# A nanobody against the helical face of a DUF5082 protein

A lone tyrosine stands among the acidic and polar side chains of this site, which lies along the helices of a DUF5082 domain-containing protein from Bacillus coahuilensis. The binder was a 125-residue nanobody, numbered here sequentially along its chain rather than by an antibody scheme.

Target sequence: MERQLKRRKYLAEAETLEQYVRQLQRSMDDFQDSAVLFQTAHRDYTPGWTGQARDAYESTISELEKSESIVHTVYEELVAEVHEEMDRLRSKAEGLR

Starting nanobody: QVQLVESGGGSVQAGGSLRLSCAASGKTSRIKTMGWFRQAPGKEREGVAALNTGDGSTYYADSVKGRFTVSLDNAKNTVYLQMNSLKPEDTALYYCAAVNVSSYVTLRDYYYYYWGQGTQVTVSA

In silico complex, binder last:
Amino acid sequence: MERQLKRRKYLAEAETLEQYVRQLQRSMDDFQDSAVLFQTAHRDYTPGWTGQARDAYESTISELEKSESIVHTVYEELVAEVHEEMDRLRSKAEGLR
Amino acid sequence: QVQLVESGGGSVQAGGSLRLSCAASGKTSRIKTMGWFRQAPGKEREGVAALNTGDGSTYYADSVKGRFTVSLDNAKNTVYLQMNSLKPEDTALYYCAAVNVSSYVTLRDYYYYYWGQGTQVTVSA
């Protein structure tokens, strides 16, 4: 009895983490959708524009692209960590069958 | 936003072959790993085969190894599952799945975020 209660608790915790990861994945999709829209607008707008104001604009765009890359890296690291914890929880549950 | 649509399911006698297709559309550059899963009536969903879209590495369930082959056509954004030497035990609803991280080629379904609706494969004795 105590084994089955503990087993169900581990599985419930793993399910909670699964819901969390799905929300992270959805949030990353939304972030990437916004980044694509911005990049498309930038590409369509900037041909033919020159000068110091354009150079400052391009520097700002470059910093935004670097920030997007960092967010993606952190996202992948977080998802991997949560998946590893889900694996540990499901292994503990399996050992209590 | 990624959509996966499976096709190629059907009925076949034991020993036969089928090729399943999974066409991906939408933001397909986000897909880093794709997999095939199946669920027979009254059973839990199980992983069948998976493929990393970047380096082409693959992984198969022991029950299908040597009989099933997963492959990718990058130009068509389509993954295939060639199923040979089919057995009645292979009867199931087959799902295509994908995920936007490249960490693993895995058969654990909770790693996958994008899912198709499934295509039925029925293998008669």
């Amino acid at each position: 009895m105590e084994r089955q209660l503990k087993r169900r608790k581990y599985l419930a915790e793993a399910e909670t983490l699964e819901q969390y990861v799905r929300q992270l994945q959805r949030s990353m999709d939304d972030f990437q959708d916004s980044a694509v829209l911005f990049q498309t607008a930038h590409r369509d707008y900037t041909p033919g524009w020159t000068g110091q104001a354009r150079d400052a604009y391009e520097s700002t765009i470059s910093e935004l692209e670097k920030s997007e890359s960092i967010v993606h890296t952190v996202y992948e690291e977080l998802v991997a960590e949560v998946h590893e914890e889900m694996d540990r929880l499901r292994s503990k549950a399996e050992g209590l069958r | 936003q990624v959509q996966l649509v499976e096709s190629g399911g059907g009925s076949v006698q034991a020993g036969g072959s089928l090729r399943l297709s999974c066409a991906a559309s939408g933001k397909t550059s986000r897909i880093k790993t794709m997999g095939w899963f199946r669920q027979a009536p009254g059973k839990e969903r199980e992983g069948v085969a998976a493929l990393n879209t970047g380096d082409g590495s693959t992984y198969y369930a022991d029950s299908v190894k040597g009989r099933f082959t997963v492959s990718l056509d990058n130009a068509k954004n389509t993954v295939y599952l060639q199923m040979n030497s089919l057995k009645p035990e292979d009867t199931a609803l087959y799902y295509c799945a994908a995920v936007n991280v490249s960490s693993y080629v895995t058969l654990r379904d909770y790693y996958y975020y994008y899912w198709g609706q499934g295509t039925q494969v029925t293998v008669s004795a």

All structures and binding outcomes here were computed, not measured.

In the starting model, CDR3 made most of the contacts. Binder N100 and V101 sat against that tyrosine, target Y75, while binder R108, Y110 and Y111 gathered around target D87. Binder Y113 lay on target Q25 and R26, and R30 in CDR1 paired with target D29 and D33. Each mutant was built on the best design so far, the working design, and compared with it.

## CDR3 across the helices

In this binder, S103D was predicted to reduce binding. The CDR3 serine had no steady contact with the target, and the aspartate mutant could not be placed with confidence. This part of the loop faces a helix carrying target E76 and E84, so an added negative charge may have been repelled.

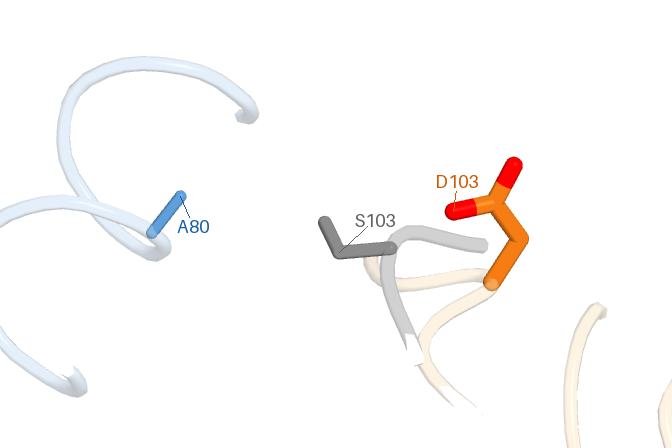
S103D laid onto the earlier pose near target A80, with the old side chain gray, the new one orange and target residues blue. These views use one predicted model apiece and draw its polar contacts as dashes; only those that persist from model to model count as bonds in the text.

With Y113N, the predicted verdict was impairment. The tyrosine had rested on target Q25 and R26, and without it no reliable pose emerged. Asparagine is probably too short to cover the long stems of those side chains as a ring can.

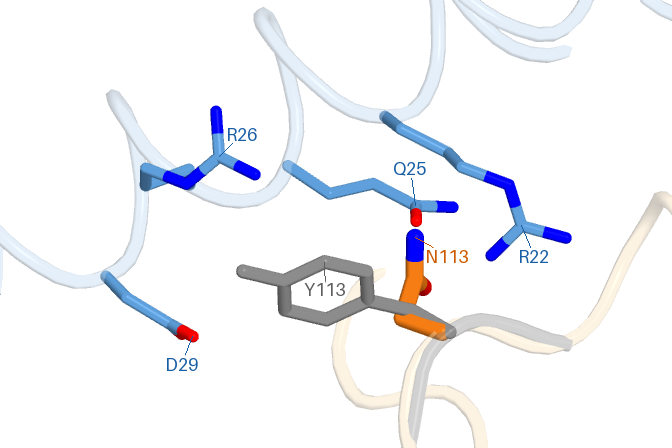
Y113N laid onto the earlier pose, with target R22, Q25, R26 and D29.

With N100V in place, the target was expected to be held more weakly. The asparagine had both touched and hydrogen-bonded to target Y75, whereas the mutant had no dependable pose. Valine is similar in size but cannot hydrogen-bond through its side chain, which suggests that the amide mattered.

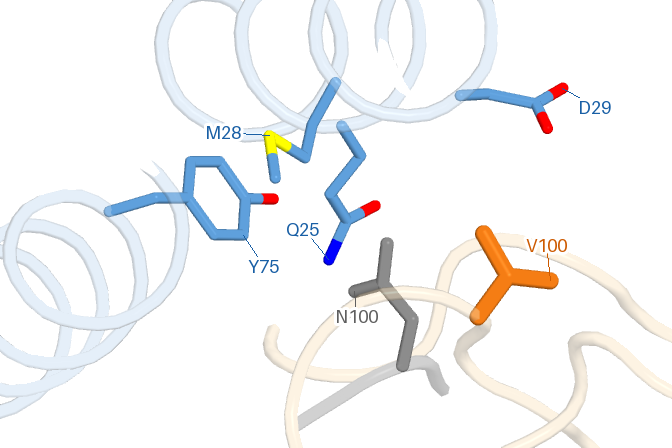
N100V with target Q25, M28, D29 and Y75.

R108Q left predicted binding about the same. The arginine had formed a salt bridge with target D87, which neutral glutamine cannot do. That hinted that the charge was dispensable, though the mutant's pose was too uncertain to say much. The starting design remained the working design.

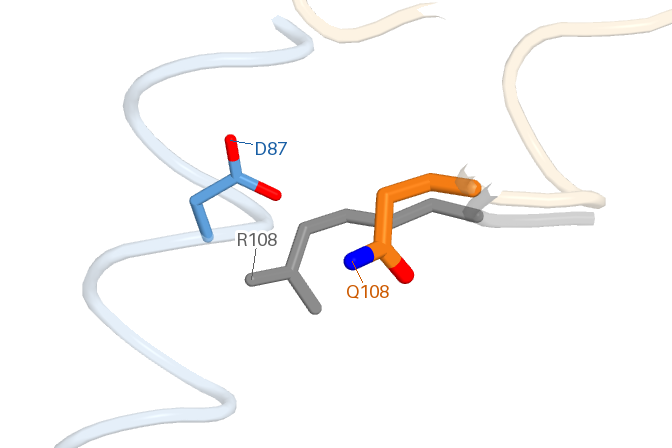
R108Q beside target D87.

For T106S, the computed verdict was improvement, and this mutant became the working design. Neither threonine nor serine made steady contact with the target. Elsewhere, binder K27 settled on target D33, and binder N100 gained hydrogen bonds to target D29 and the backbone of Q25. Binder R30 let go of target Q32, and Y111 lost its bond to target D87. Removing a methyl group may have let CDR3 sit differently, but no direct contact explains the gain.

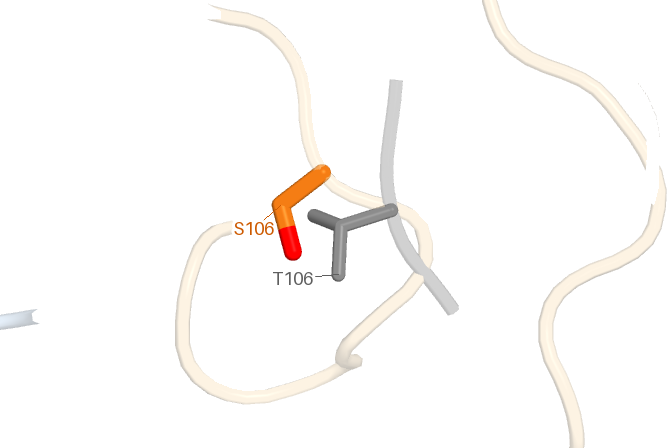
T106S, with no target residue close enough to be drawn.

With V99G/S106T, the modelled hold on the target was much weaker. Binder V99 had only grazed target Q25, position 106 had been out of contact, and the mutant gave no trustworthy pose. Restoring threonine undid the previous gain, and glycine may have loosened the base of CDR3, but their shares cannot be separated.

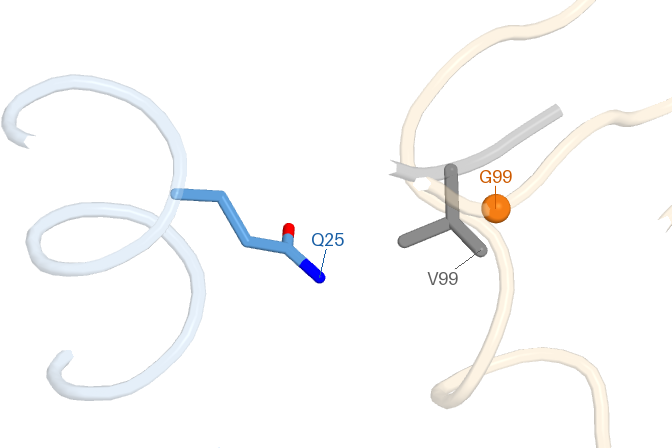
V99G near target Q25.

## CDR1 and the tyrosines of CDR3

S29N made no real difference to predicted binding and was not kept. Neither side chain at this CDR1 position engaged the target steadily. The backbone of binder Y112 lost its hydrogen bond to target R22, apparently at little cost.

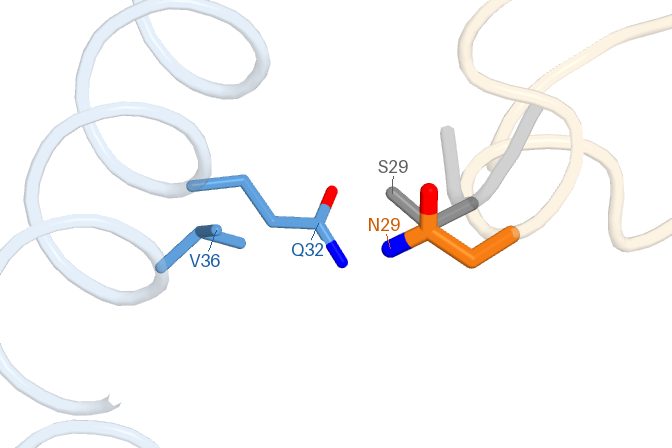
S29N near target Q32 and V36.

For S103G/Y113E, the prediction was severe impairment. In the working design, binder S103 now lay against target E76 and bonded to it through both side chain and backbone, while Y113 rested on target R22 and Q25. The mutant could not be placed reliably. Glycine removed the hydroxyl, and glutamate replaced a ring with a negative charge near target D29. Either could have done the damage.

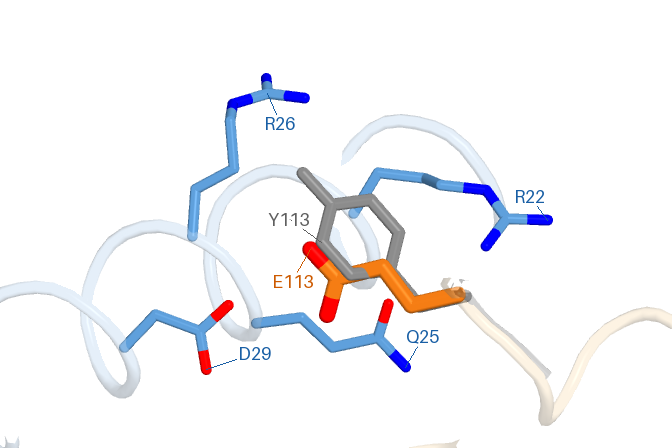
Y113E laid onto the earlier pose, with target R22, Q25, R26 and D29.

With Y114W, the target was predicted to be held about equally tightly, so the working design stood. The tyrosine had hydrogen-bonded to target D29, which the tryptophan only brushed. Binder R30 gained contact with target Q32 and backbone hydrogen bonds there and at D29, while binder K27 left target D33 and N100 lost its bond to the Q25 backbone. The gains and losses seem to have balanced.

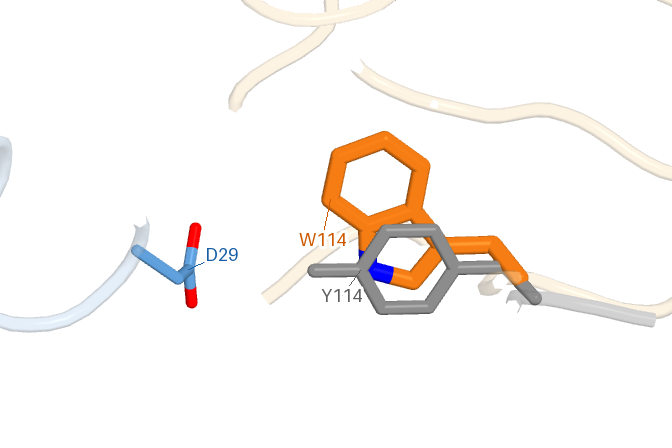
Y114W beside target D29.

In this binder, Y104Q boosted predicted binding and was carried forward. The tyrosine had simply leaned on target H83. Glutamine lay against target A80 and H83, and hydrogen-bonded to the A80 backbone and to H83. Binder Y111 also recovered its bond to target D87, although S103 stopped packing against target E76. A slim, flexible amide probably suited this spot because it could reach polar partners that the rigid ring had missed.

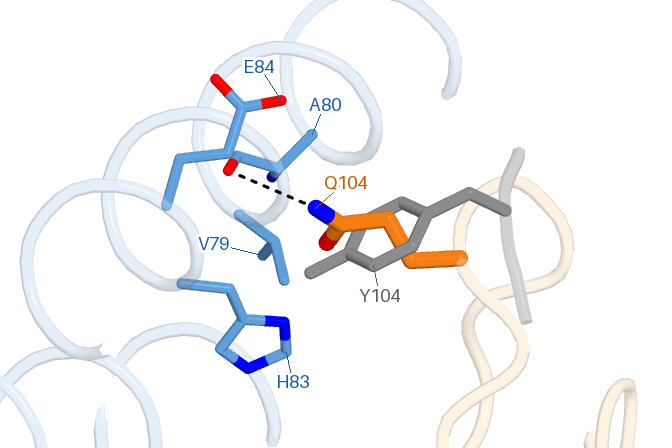
Y104Q with target V79, A80, H83 and E84.

For D109E/Y113D, the computed verdict was a large impairment. Binder D109 had no steady partner, whereas Y113 lay on target R22 and Q25 and hydrogen-bonded to R26. No credible pose was found. Losing the ring is the likelier cause, given Y113N, but D109E was never tested alone.

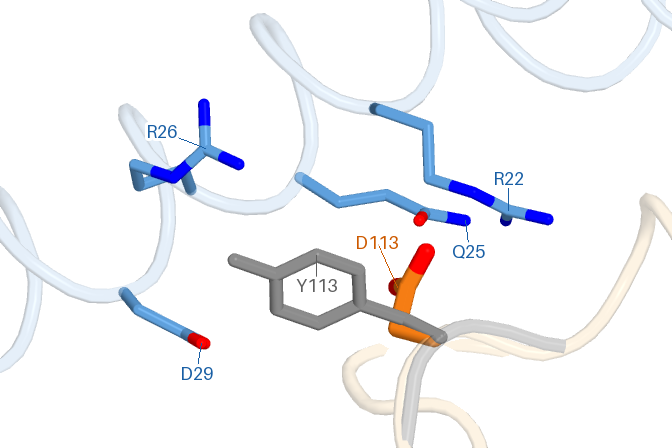
Y113D laid onto the earlier pose, with target R22, Q25, R26 and D29.

With R108P, the expected hold on the target was essentially unchanged, and arginine stayed. Its packing and salt bridge with target D87 gave way to a glancing proline contact. Binder R30 and Q104 also lost their bonds to the target backbone at D29 and A80, respectively. As with R108Q, the salt bridge seemed to add little, perhaps because water competes well for exposed charges.

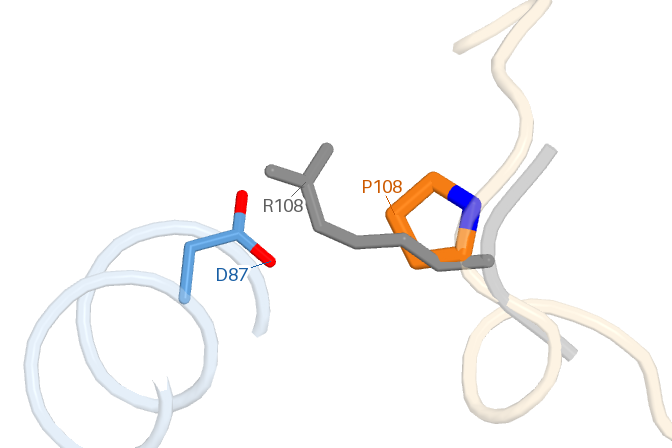
R108P beside target D87.

Y112H reduced predicted binding. The tyrosine had no steady contact in the working design, and histidine only just reached target R22. Binder Q104 lost its packing on target H83 and its bond to the A80 backbone, while Y113 lost its bond to target R26. The tyrosine may have helped shape the loop, since its own contacts do not account for the result.

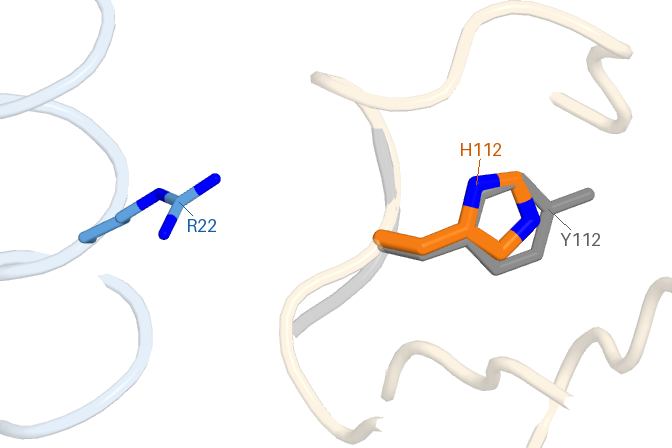
Y112H near target R22.

## Around target D29 and D87

For R30Y/Y114W, the predicted verdict was improvement, and the pair entered the working design. Binder R30 had formed salt bridges with target D29 and D33. The new tyrosine instead lay on target Q32 and V36 and hydrogen-bonded to E68, while binder W114 packed against target D29 in place of the old hydrogen bond. Binder K27 took up a salt bridge with target D29, and the backbone of framework Q1 bonded to target D33. Binder N100, V101 and S103 gave up contacts with target D29, V79 and E76, respectively.

Y114W alone had been neutral in an earlier background, which points toward R30Y, though the two may have cooperated. Plausibly the ring covered a small nonpolar patch while the lysine took over the charge pairing.

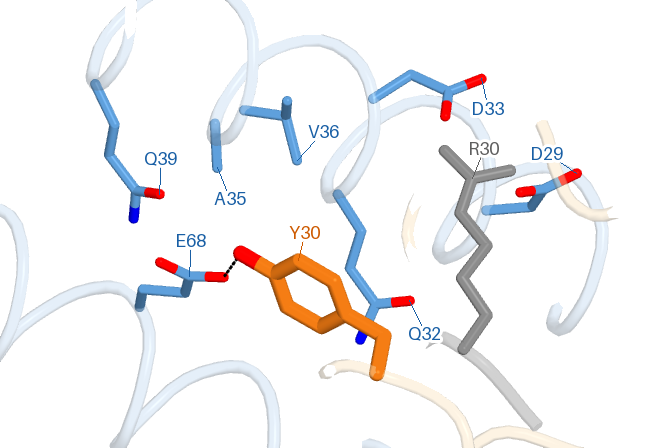
R30Y with target D29, Q32, D33, A35, V36, Q39 and E68.

With R108T, the target was expected to be held about as tightly as before, and the mutation was not kept. The salt bridge to target D87 shrank to a faint touch, with no other contact changes. Glutamine, proline and threonine had now all replaced this arginine without a clear penalty.

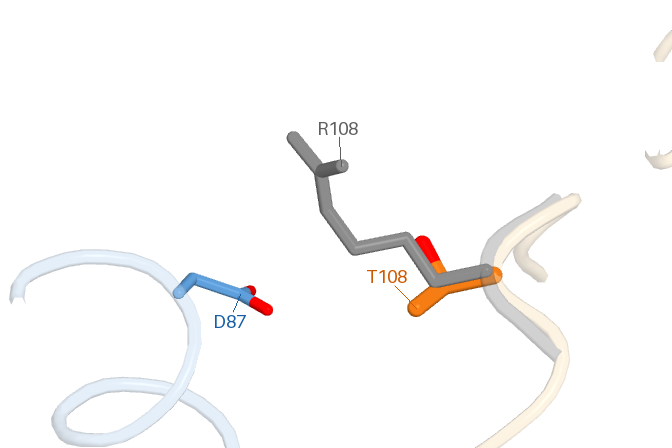
R108T beside target D87.

In this binder, Y113L sharply reduced predicted binding. The tyrosine had covered target Q25, R26 and D29 and hydrogen-bonded to D29. Leucine still touched Q25 and D29 but lost R26 and the hydrogen bond. Binder Y30 also left target V36, and the Y110 backbone lost its bond to target H83. Hydrophobic bulk alone was apparently insufficient, and the position seems to need the ring's reach, its hydroxyl, or both.

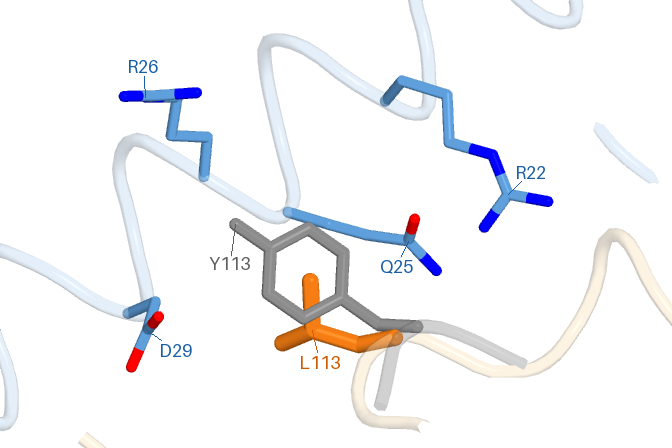
Y113L with target R22, Q25, R26 and D29.

For Y30N, the computed verdict was impairment. Asparagine kept contact with target Q32 and hydrogen-bonded to D29 and D33, but gave up V36 and E68. Binder Q1 lost its bond to target D33, and K27 lost its hold on target Q32 and the D29 backbone. New contacts from binder N100, V101 and S102 did not compensate. Since tyrosine fared better than asparagine, and apparently better than arginine, reaching V36 and E68 probably mattered more here than bonding to the aspartates.

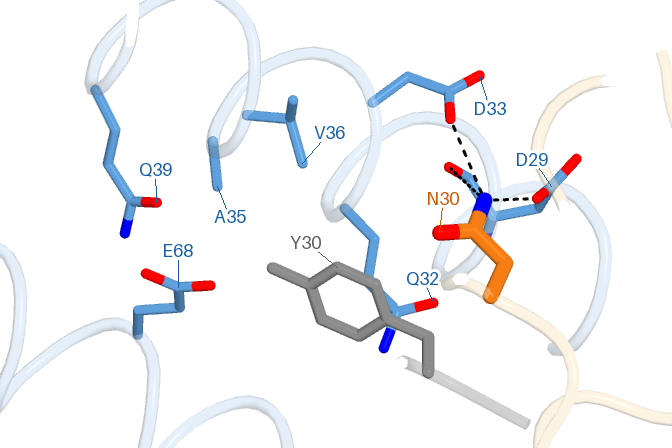
Y30N with target D29, Q32, D33, A35, V36, Q39 and E68.

With V101A/Y111F, the predicted hold on the target was far weaker. Binder V101 had sat against target Y75 and E76, and Y111 had rested on target H83 while bonding to D87. The mutant had no reliable pose. Alanine offers less packing surface and phenylalanine lacks the hydroxyl, but neither loss was examined separately.

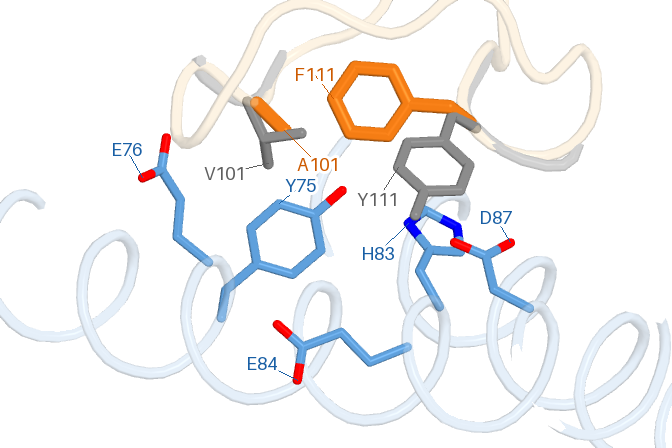
V101A/Y111F laid onto the earlier pose, with target Y75, E76, H83, E84 and D87.

Y110R greatly reduced predicted binding. The tyrosine had packed against target M86, D87 and R90 and hydrogen-bonded to D87, while its backbone bonded to target R22 and H83. The arginine mutant could not be placed with confidence. It probably lost the ring's fit and brought a positive charge too near target R22 and R90.

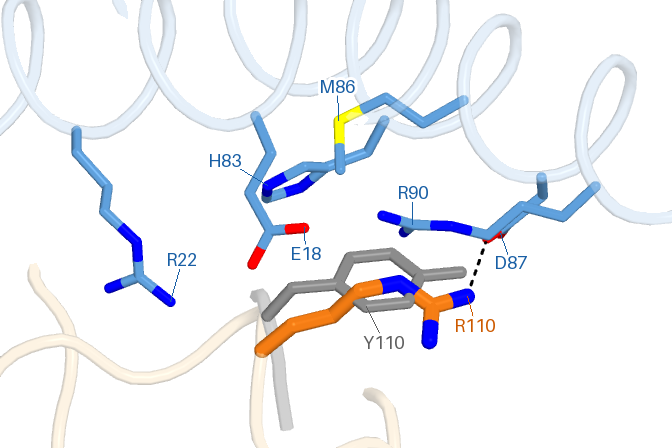
Y110R with target E18, R22, H83, M86, D87 and R90.

## The whole interface

The best design overall carried R30Y/Y104Q/T106S/Y114W. Its predicted binding was far better than that of the starting nanobody, although the modelled interface was only moderately confident.

Final nanobody: QVQLVESGGGSVQAGGSLRLSCAASGKTSYIKTMGWFRQAPGKEREGVAALNTGDGSTYYADSVKGRFTVSLDNAKNTVYLQMNSLKPEDTALYYCAAVNVSSQVSLRDYYYYWWGQGTQVTVSA

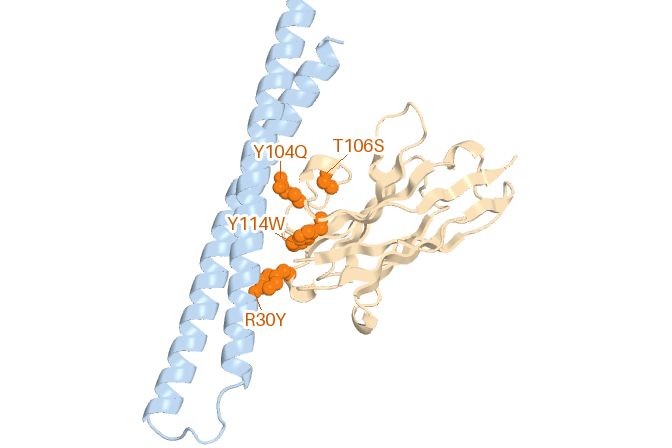
The final complex, with the target pale blue, the binder pale orange and side chains that differ from the start as orange spheres.

The predictions favor tyrosines that both pack and hydrogen-bond: binder Y113 over target Q25, R26 and D29, Y110 against target M86, D87 and R90, and Y30 reaching target Q32, V36 and E68. They also favor amides, with binder N100 at target Y75 and Q104 at target A80 and H83. Away from steady contact, they prefer serine to threonine at binder position 106, and tyrosine to histidine at 112. Binder V101 and Y111 look worth keeping, though they were only changed together.

Binder positions 29, 108 and 114 appear tolerant of the substitutions tried, and the salt bridge from 108 seems optional. The predictions argue against aspartate at binder position 103, valine at 100, arginine at 110, asparagine at 30, and smaller or acidic replacements for Y113.